# Fitting a nanobody to a DUF2141 protein

A tryptophan in a loop is the most distinctive residue of this site on the target, a DUF2141 domain-containing protein from Sphingomonadaceae. Around it lie hydrophobic side chains mixed with charged and polar ones. Our binder is a nanobody of 119 residues. Every structure and binding outcome here is computed rather than measured.

Target: MIPLALVAITALHAVPQRDLGKAEGACRPSETGPAFMVQVDGLKDRSGLLKLEVYPSTDADFLDDDTHLVEKGLVFRRVEVSPAMTGPVRICVRVPSPGRYAISLLHDRNGDHRFNISIDGIGFASNPKLGWSKPKASNSSAIATSGITPTVIVINYRHGLSMRPDRP

Starting binder: QVQLVESGGGLVQPGGSLRLSCAASGFTLSDFQMYWVRQAPGKGPEWLSHMEDDTGDTKYTDSVKGRFTISRDNAKNTLYLQMNSLKPDDTAVYYCVAFRLKGGWYTYWGQGTQVTVSS

The two are predicted to dock like this:
């Protein structure tokens, strides 16, 4: 009998860090859930990549290191796509069960797979007002049903010393 | 204890040069996205330059591109801004900023160093 921690460690070593959570998060053709369908609003442009990530809805785990979450067998999902050039931008992500999850969305405008505060965008489920401290998980979460749960994330960009949407 | 300490500011004539330093302690510079930001009197803050964490790749805003150069010395854990062809409009308090969003949300600011470009 292999303990869950050993299985998680083995899976981590087989997958590049950038790809952690992608296989688990990828929606299937004709997906029935549990999954979020995230509409992305307020994009400054359609350049680069959108990286959507799903975390446990606790402050200790929200925005924690992806390898650490996977090693502990905690939920982590990742979807990385180019924004559609026109029309609505939507991202589908699978979750393991109905429940509350914290969701982050990075607009990586130059495709470097990093968050650059001066050029990139960031948003969270429930669209909390961003300050200099980490958003609370409870303010950055959505509740998934057994089906496909629609939700809207508005992207924030740097404006002076703050991060906020381009349009009020 | 995390600290960023800027130095190298001062009074300089138009056309002159300065080199700003930002010494980091309590963390490794190359693990963070690094920026130079300036705050001029009566203006909003202006993000000037960025250095990628591990790779060291750089970006500049148009107003300083070609005149300013961001660099780092990992052995000294220090970030630099070489400022050439200085103009009166470059007069500001200059800050270095460290940001990391991995295993937490971390933003550190230095206290700033004054640069004055005047005849």
């Amino acid at each position: 009998m292999i303990p869950l921690a050993l299985v998680a460690i083995t899976a981590l070593h087989a997958v590049p860090q950038r790809d952690l959570g992608k296989a688990e998060g990828a929606c299937r053709p004709s997906e029935t859930g549990p999954a979020f369908m995230v509409q992305v609003d307020g994009l400054k442009d359609r350049s680069g990549l959108l990286k959507l990530e799903v975390y446990p809805s606790t402050d200790a785990d929200f925005l924690d290191d992806d390898t650490h979450l996977v090693e502990k067998g905690l939920v982590f999902r990742r979807v990385e796509v180019s924004p559609a050039m026109t029309g609505p931008v939507r991202i589908c992500v699978r979750v393991p069960s109905p429940g509350r999850y914290a969701i982050s969305l990075l607009h990586d405008r130059n495709g470097d797979h990093r968050f650059n505060i001066s050029i990139d965008g960031i948003g969270f489920a429930s669209n909390p007002k961003l300050g200099w401290s980490k958003p609370k998980a409870s303010n950055s979460s959505a509740i998934a049903t057994s089906g496909i749960t629609p939700t809207v994330i508005v992207i924030n960009y740097r404006h002076g010393l703050s991060m906020r949407p381009d349009r009020p | 204890q995390v600290q960023l300490v800027e130095s190298g500011g001062g009074l300089v004539q138009p056309g002159g040069s300065l080199r700003l330093s930002c010494a980091a302690s309590g963390f490794t510079l190359s693990d963070f996205q690094m920026y130079w930001v300036r705050q001029a009197p009566g203006k909003g803050p202006e993000w000037l330059s960025h250095m990628e964490d591990d790779t060291g790749d750089t970006k500049y805003t148009d107003s300083v591109k070609g005149r300013f150069t961001i660099s780092r010395d990992n052995a000294k854990n220090t970030l630099y801004l070489q400022m050439n062809s200085l103009k009166p409009d470059d007069t500001a308090v200059y800050y270095c900023v460290a940001f990391r969003l991995k295993g937490g949300w971390y933003t550190y600011w230095g206290q700033g160093t004054q640069v004055t470009v005047s005849s």

Numbering runs sequentially along each chain, without an antibody scheme. In the starting binder's CDR3, F99 rests on target F115, G104 makes a backbone hydrogen bond with target L63, and W105 lies against target L63, S133, K134 and P135. CDR2 residue D53 forms a salt bridge with target R114, and framework W109 meets the target's loop tryptophan, W132. This design is our first lead.

## Trial 1: F99L+G104D

Binder F99, which rests on target F115, becomes leucine, and G104, bonded to the backbone of target L63, becomes aspartate. In the prediction, the change seems to hurt. No reliable pose emerges, so contacts cannot explain the loss. The loop may need glycine's flexibility, but neither mutation is tested alone.

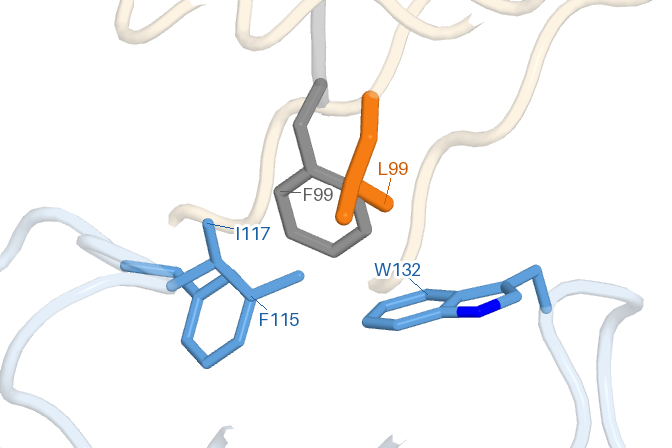
F99L beside target F115, I117 and W132, with the old side chain gray, the new one orange and target residues blue. In every panel, a dashed line is a polar contact in that particular model; the text counts only contacts that most of the models share.

## Trial 2: L101I+W105I

Isoleucine replaces both binder L101, which grazes target L63 and I122, and W105, which covers target L63 and S133 through P135. The variant is predicted to bind less avidly than the current lead. Its placement is uncertain, but a compact aliphatic side chain probably cannot cover the same surface as a broad indole ring.

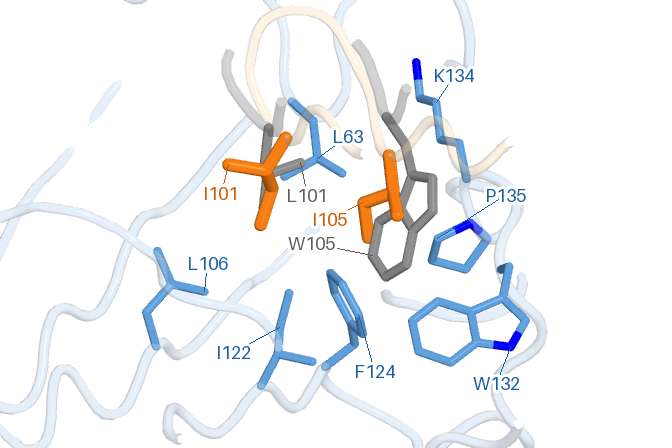
L101I+W105I among target L63, I122, W132, K134 and P135.

## Trial 3: Y35W+W105F

Binder Y35, in CDR1 at the edge of target I117, grows to tryptophan, while W105, against target L63 and P135, shrinks to phenylalanine. Set against the current lead, the variant is a weaker predicted binder. There is no dependable pose to inspect. Both positions stay aromatic, which suggests that ring size or shape matters at one or both.

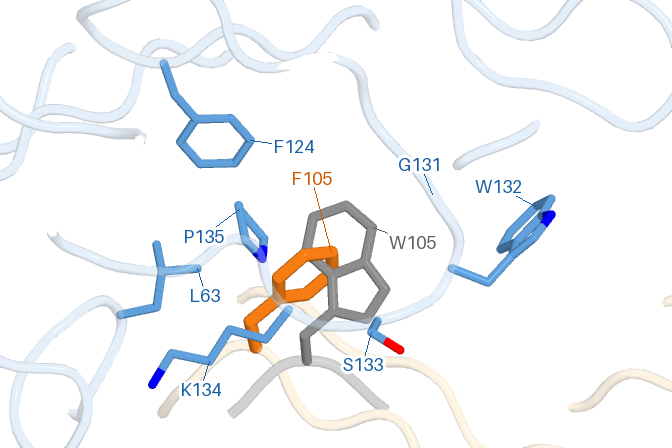
W105F near target L63, F124 and G131 through P135.

## Trial 4: Y35F+F99L

Binder Y35, grazing target I117, loses its hydroxyl, and F99, on target F115, becomes leucine. All told, the variant is predicted to bind about as before, and the lead stays. Both new side chains press on target I117, and binder Q33 gains a hydrogen bond to the backbone of target F115. These gains may offset the lost phenylalanine contact.

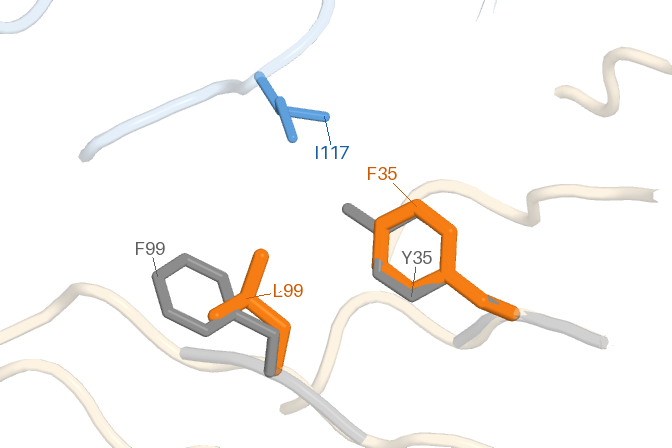
Y35F+F99L beside target I117, with the old binder laid onto the new pose.

## Trial 5: Y35F+H50S

Y35F, near target I117, now comes with serine in place of CDR2 residue H50, which brushes target S118. The change seems to help greatly in the prediction, and this variant becomes the current lead.

Binder F35 settles against target I117 and W132, while S50 remains marginal. Binder Q33 bonds to the backbone of target F115 and I117 and lies against N116. Removing the hydroxyl plausibly suits this hydrophobic patch, although Y35F is not isolated and gave no net gain alongside F99L.

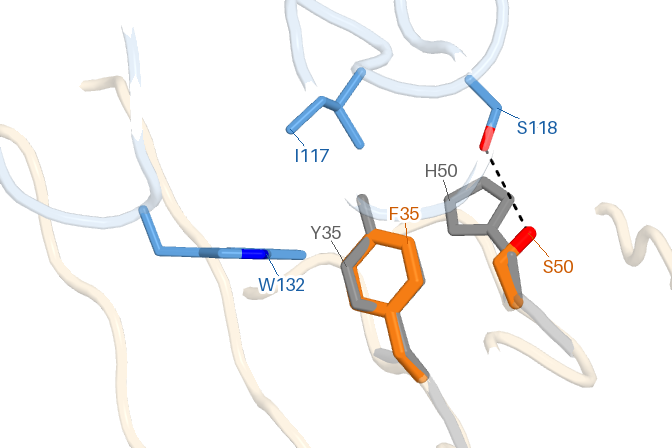
Y35F+H50S beside target I117, S118 and W132, with the old binder laid onto the new pose.

## Trial 6: G103A+W105F

In the current lead, CDR3 residue G103 skims target L63, D64 and D65. Binder W105 spans target L63, F124 and W132 through P135, and bonds to the W132 backbone. The G103A+W105F variant is expected to bind far less avidly than the lead.

Binder F105 keeps much of the packing but loses target F124 and the hydrogen bond, for which it has no ring NH. Binder K102 also nears the like-charged target R114, and binder V37 leaves target L161. Any of these could contribute.

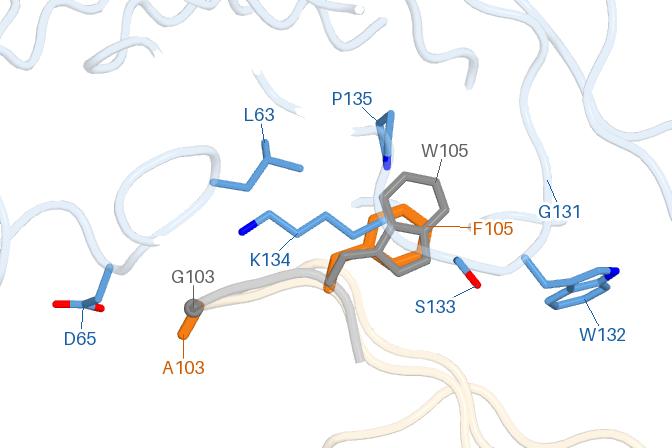
G103A+W105F with target L63, D65 and G131 through P135.

## Trial 7: G103A+T107G

G103A, near target D65, is paired with removal of the side chain of binder T107, which touches target W132 and bonds to its backbone. Against the current lead, this is a much weaker predicted binder. The pose is unresolved. Losing threonine's hold is a plausible cause, but alanine may share the blame.

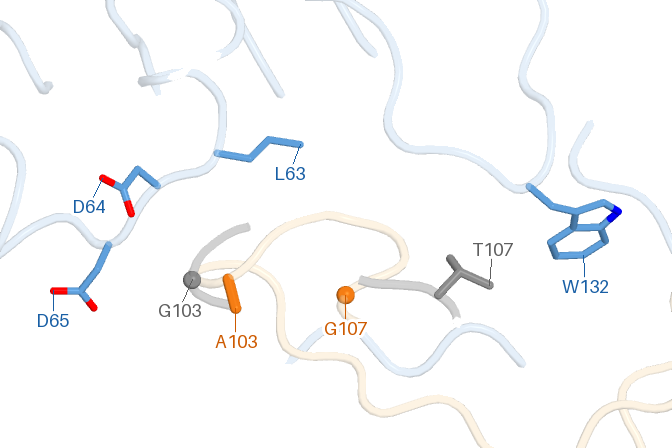
G103A+T107G with target L63, D64, D65 and W132.

## Trial 8: S50K+G103A

Binder S50 and G103, lightly touching target S118 and L63 through D65 respectively, become lysine and alanine. All told, the variant is expected to bind far more weakly.

Binder K50 hydrogen-bonds to target N116 and S118, and A103 meets target D65. However, binder Q33 and E52 lose their packing on target N116, and F99 loses target W132. The new contacts may come at the expense of more useful ones.

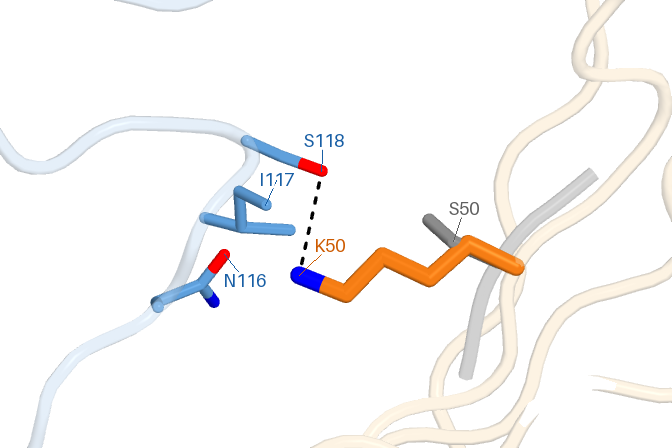
S50K beside target N116, I117 and S118.

## Trial 9: L101I+G103L

Binder L101, now seated on target F115 and I122, becomes isoleucine, and G103, skimming target L63 through D65, becomes leucine. The change seems to hurt predicted binding badly. With no trustworthy pose, reasons are tentative: isoleucine branches closer to the backbone, and leucine offers nothing polar to the target's aspartates.

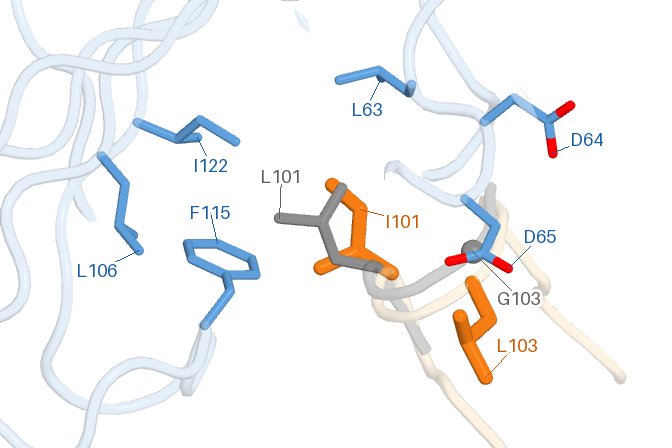
L101I+G103L with target L63, D64, D65, F115 and I122.

## Trial 10: D54Y+F99S

Binder D54, in CDR2, forms a salt bridge with target R114, while F99 contacts target F115, I117 and W132. The D54Y+F99S variant is predicted to bind about as well as the current lead, which is kept.

Binder Y54 finds no steady partner, S99 bonds to the backbone of target W132, and the pose shifts. Binder Q33 leaves target F115 through I117 and joins S50 in bonding to target R158. This rearrangement may compensate for the losses.

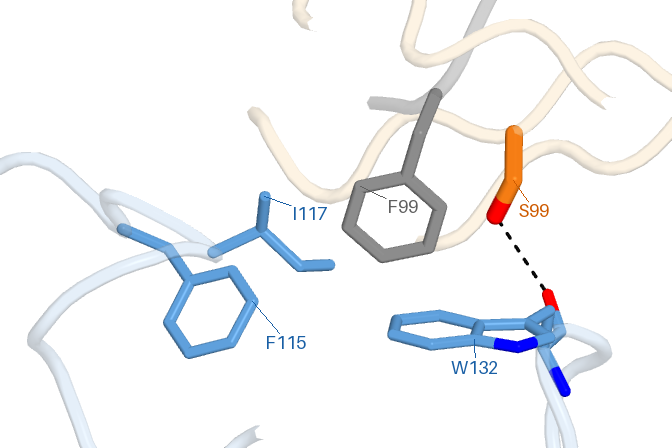
F99S beside target F115, I117 and W132.

## Trial 11: F35L+L101D

Binder F35, against target I117 and W132, becomes leucine, and L101, against target F115 and I122, becomes aspartate. Compared with the current lead, the variant is modelled as a far weaker binder. It cannot be placed reliably. Burying a charge among hydrophobic residues is probably costly, and losing the ring may add to the cost.

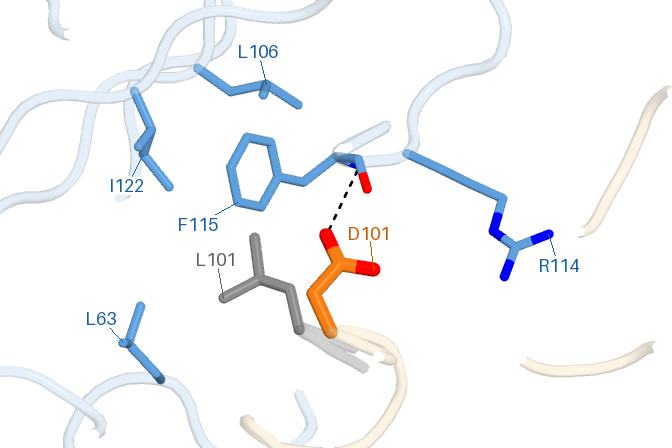
L101D near target L63, R114, F115 and I122.

## Trial 12: G103S+W105F

Serine replaces binder G103 near target D65, and phenylalanine replaces W105 along the target's W132 loop. Overall, predicted binding is much weaker. No clear pose results, but W105F has now lost with three different partners, which points toward a need for the indole.

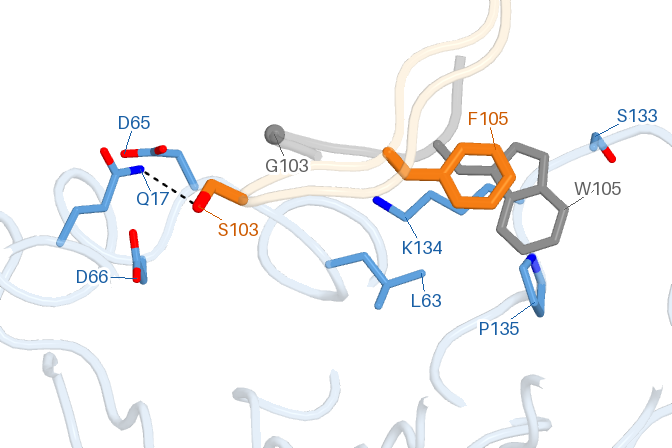
G103S+W105F with target Q17, L63, D65 and S133 through P135.

## Trial 13: E52N+G103N

Asparagine replaces both binder E52, which hydrogen-bonds to target N116 from CDR2, and G103, which skims target L63 through D65. The change seems to help predicted binding, and both mutations enter the current lead.

Binder N52 only grazes target N116, while N103 lies against target D65. An amide may suit this polar edge better than alanine, serine or leucine, although removing the charge at binder position 52 could also matter.

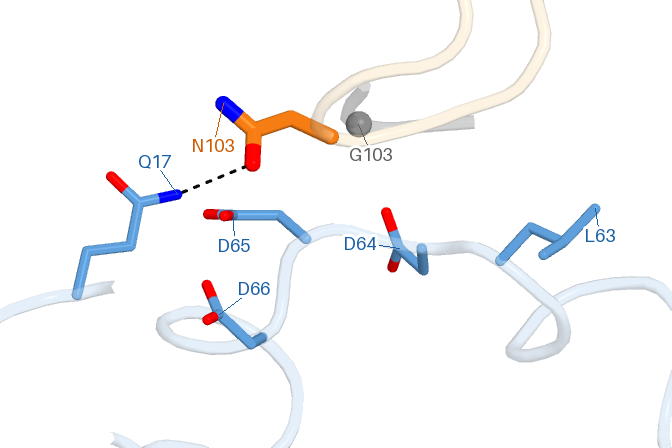
G103N beside target Q17 and L63 through D66.

## Trial 14: F99L+L101Q

Binder F99 rests on target F115 and I117, and binder L101 also meets F115. The F99L+L101Q variant is expected to bind far less avidly than the current lead.

Binder Q101 still reaches target F115, but L99 only brushes target I117 and W132. Framework V37 and P45 also lose target L161. Looser hydrophobic packing is a reasonable explanation.

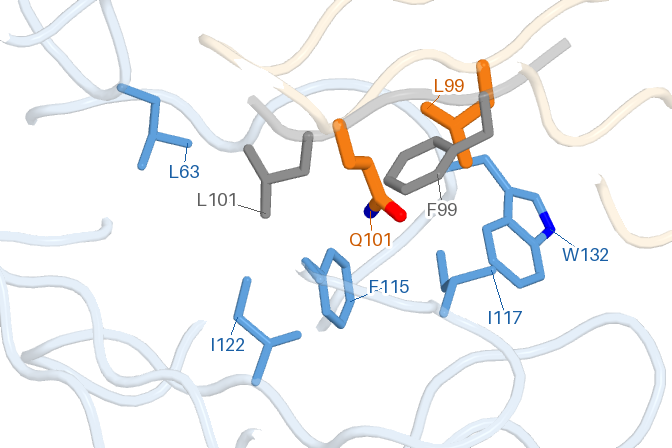
F99L+L101Q among target F115, I117, I122 and W132.

## Trial 15: D54S+F99L

Binder D54 pairs with target R114 while sitting near the like-charged target D112, and binder F99 covers target F115 and I117. Set against the current lead, D54S+F99L is a far weaker predicted binder.

Binder S54 touches target R114 without a salt bridge, and L99 contacts target I117 and W132 but misses F115. Trial 10 tolerates similar losses, perhaps because its shifted pose supplies replacements.

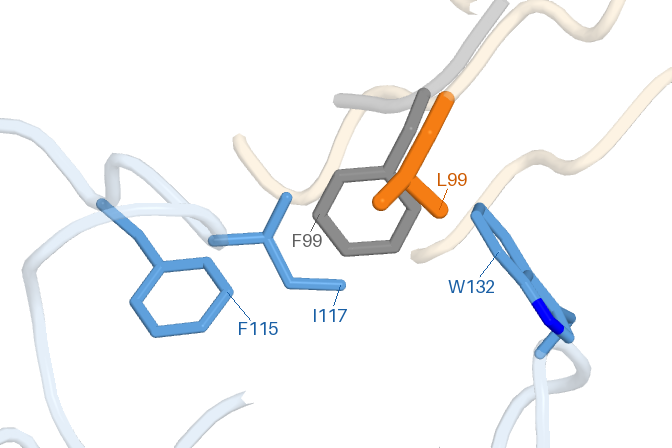
F99L beside target F115, I117 and W132.

## Trial 16: Q33N+S50H

CDR1 residue Q33, bonded to the backbone of target F115 and I117, shortens to asparagine, while binder S50, grazing target S118, returns to histidine. All told, the variant is predicted to bind more strongly and becomes the current lead.

The pose shifts. Binder N33 and H50 both lie against target I117, and H50 also packs against and hydrogen-bonds to target R158. Binder W47, N52 and K59 gain target W132, S118 and R158 respectively, while binder F35 leaves I117 and framework V37 and P45 leave target L161. Histidine, marginal at the start, appears useful in this setting, so a residue's value may depend on its neighbours.

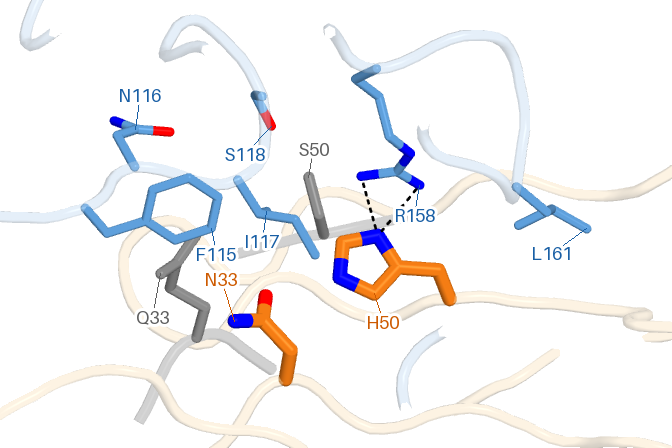
Q33N+S50H with target F115 through S118, R158 and L161.

## Trial 17: K59R+L101I

CDR2 residue K59, lying along target R158, becomes arginine, and binder L101, on target F115, becomes isoleucine. The change seems to hurt in the prediction, so the lead stands. Both contacts persist, but binder R59 brings its positive charge close to target R158. Repulsion is plausible, although L101I also appears in earlier losses.

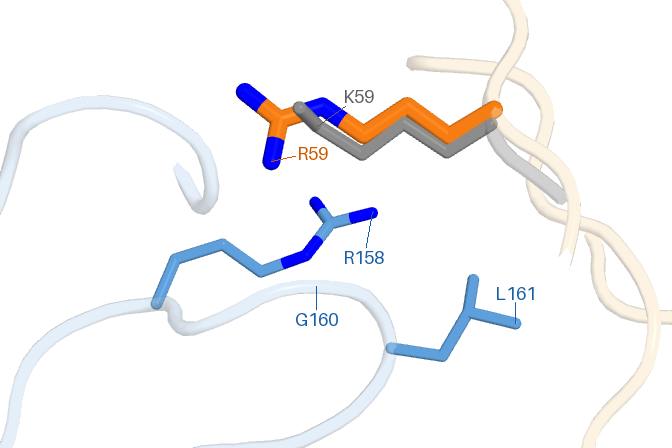
K59R near target R158, G160 and L161.

## What the target wants from a binder

The best design comes from trial 16. It carries Q33N+Y35F+E52N+G103N, with H50 restored, and is predicted to bind far better than the start, with a confidently modelled interface.

Final binder: QVQLVESGGGLVQPGGSLRLSCAASGFTLSDFNMFWVRQAPGKGPEWLSHMNDDTGDTKYTDSVKGRFTISRDNAKNTLYLQMNSLKPDDTAVYYCVAFRLKNGWYTYWGQGTQVTVSS

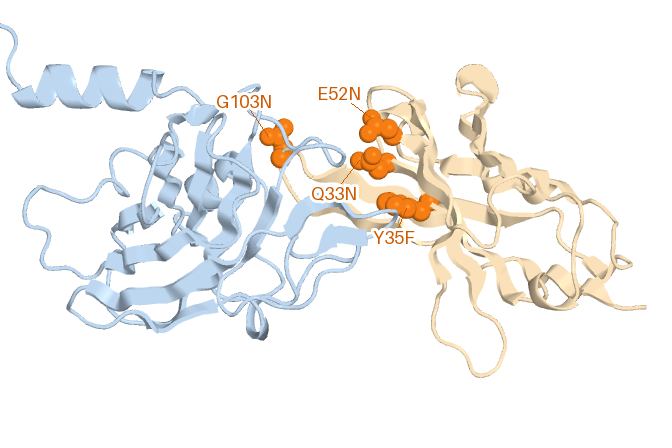
The final complex, with the target pale blue, the binder pale orange and side chains that differ from the start as orange spheres.

The predictions favor a hydrophobic, largely aromatic centre. Binder F35, W47 and F99 gather around target W132, while binder F99 and L101 cover target F115. Tryptophan at binder position 105 bridges target L63, F124 and the W132 loop, and both it and binder T107 hydrogen-bond to that loop's backbone.

Around this centre, they favor polar side chains: binder N33 against target I117, H50 against target R158, N52 bonded to target S118, D54 paired with target R114, and N103 against target D65 and bonded to target Q17.

They discourage shrinking binder W105, replacing L101, stripping the T107 side chain, and placing lysine at position 50 or arginine at 59. Leucine or tryptophan at 35 and alanine, serine or leucine at 103 appear only in losing variants, and leucine at 99 never accompanies a gain. Because every trial changes two residues, each of these single-position preferences remains an inference.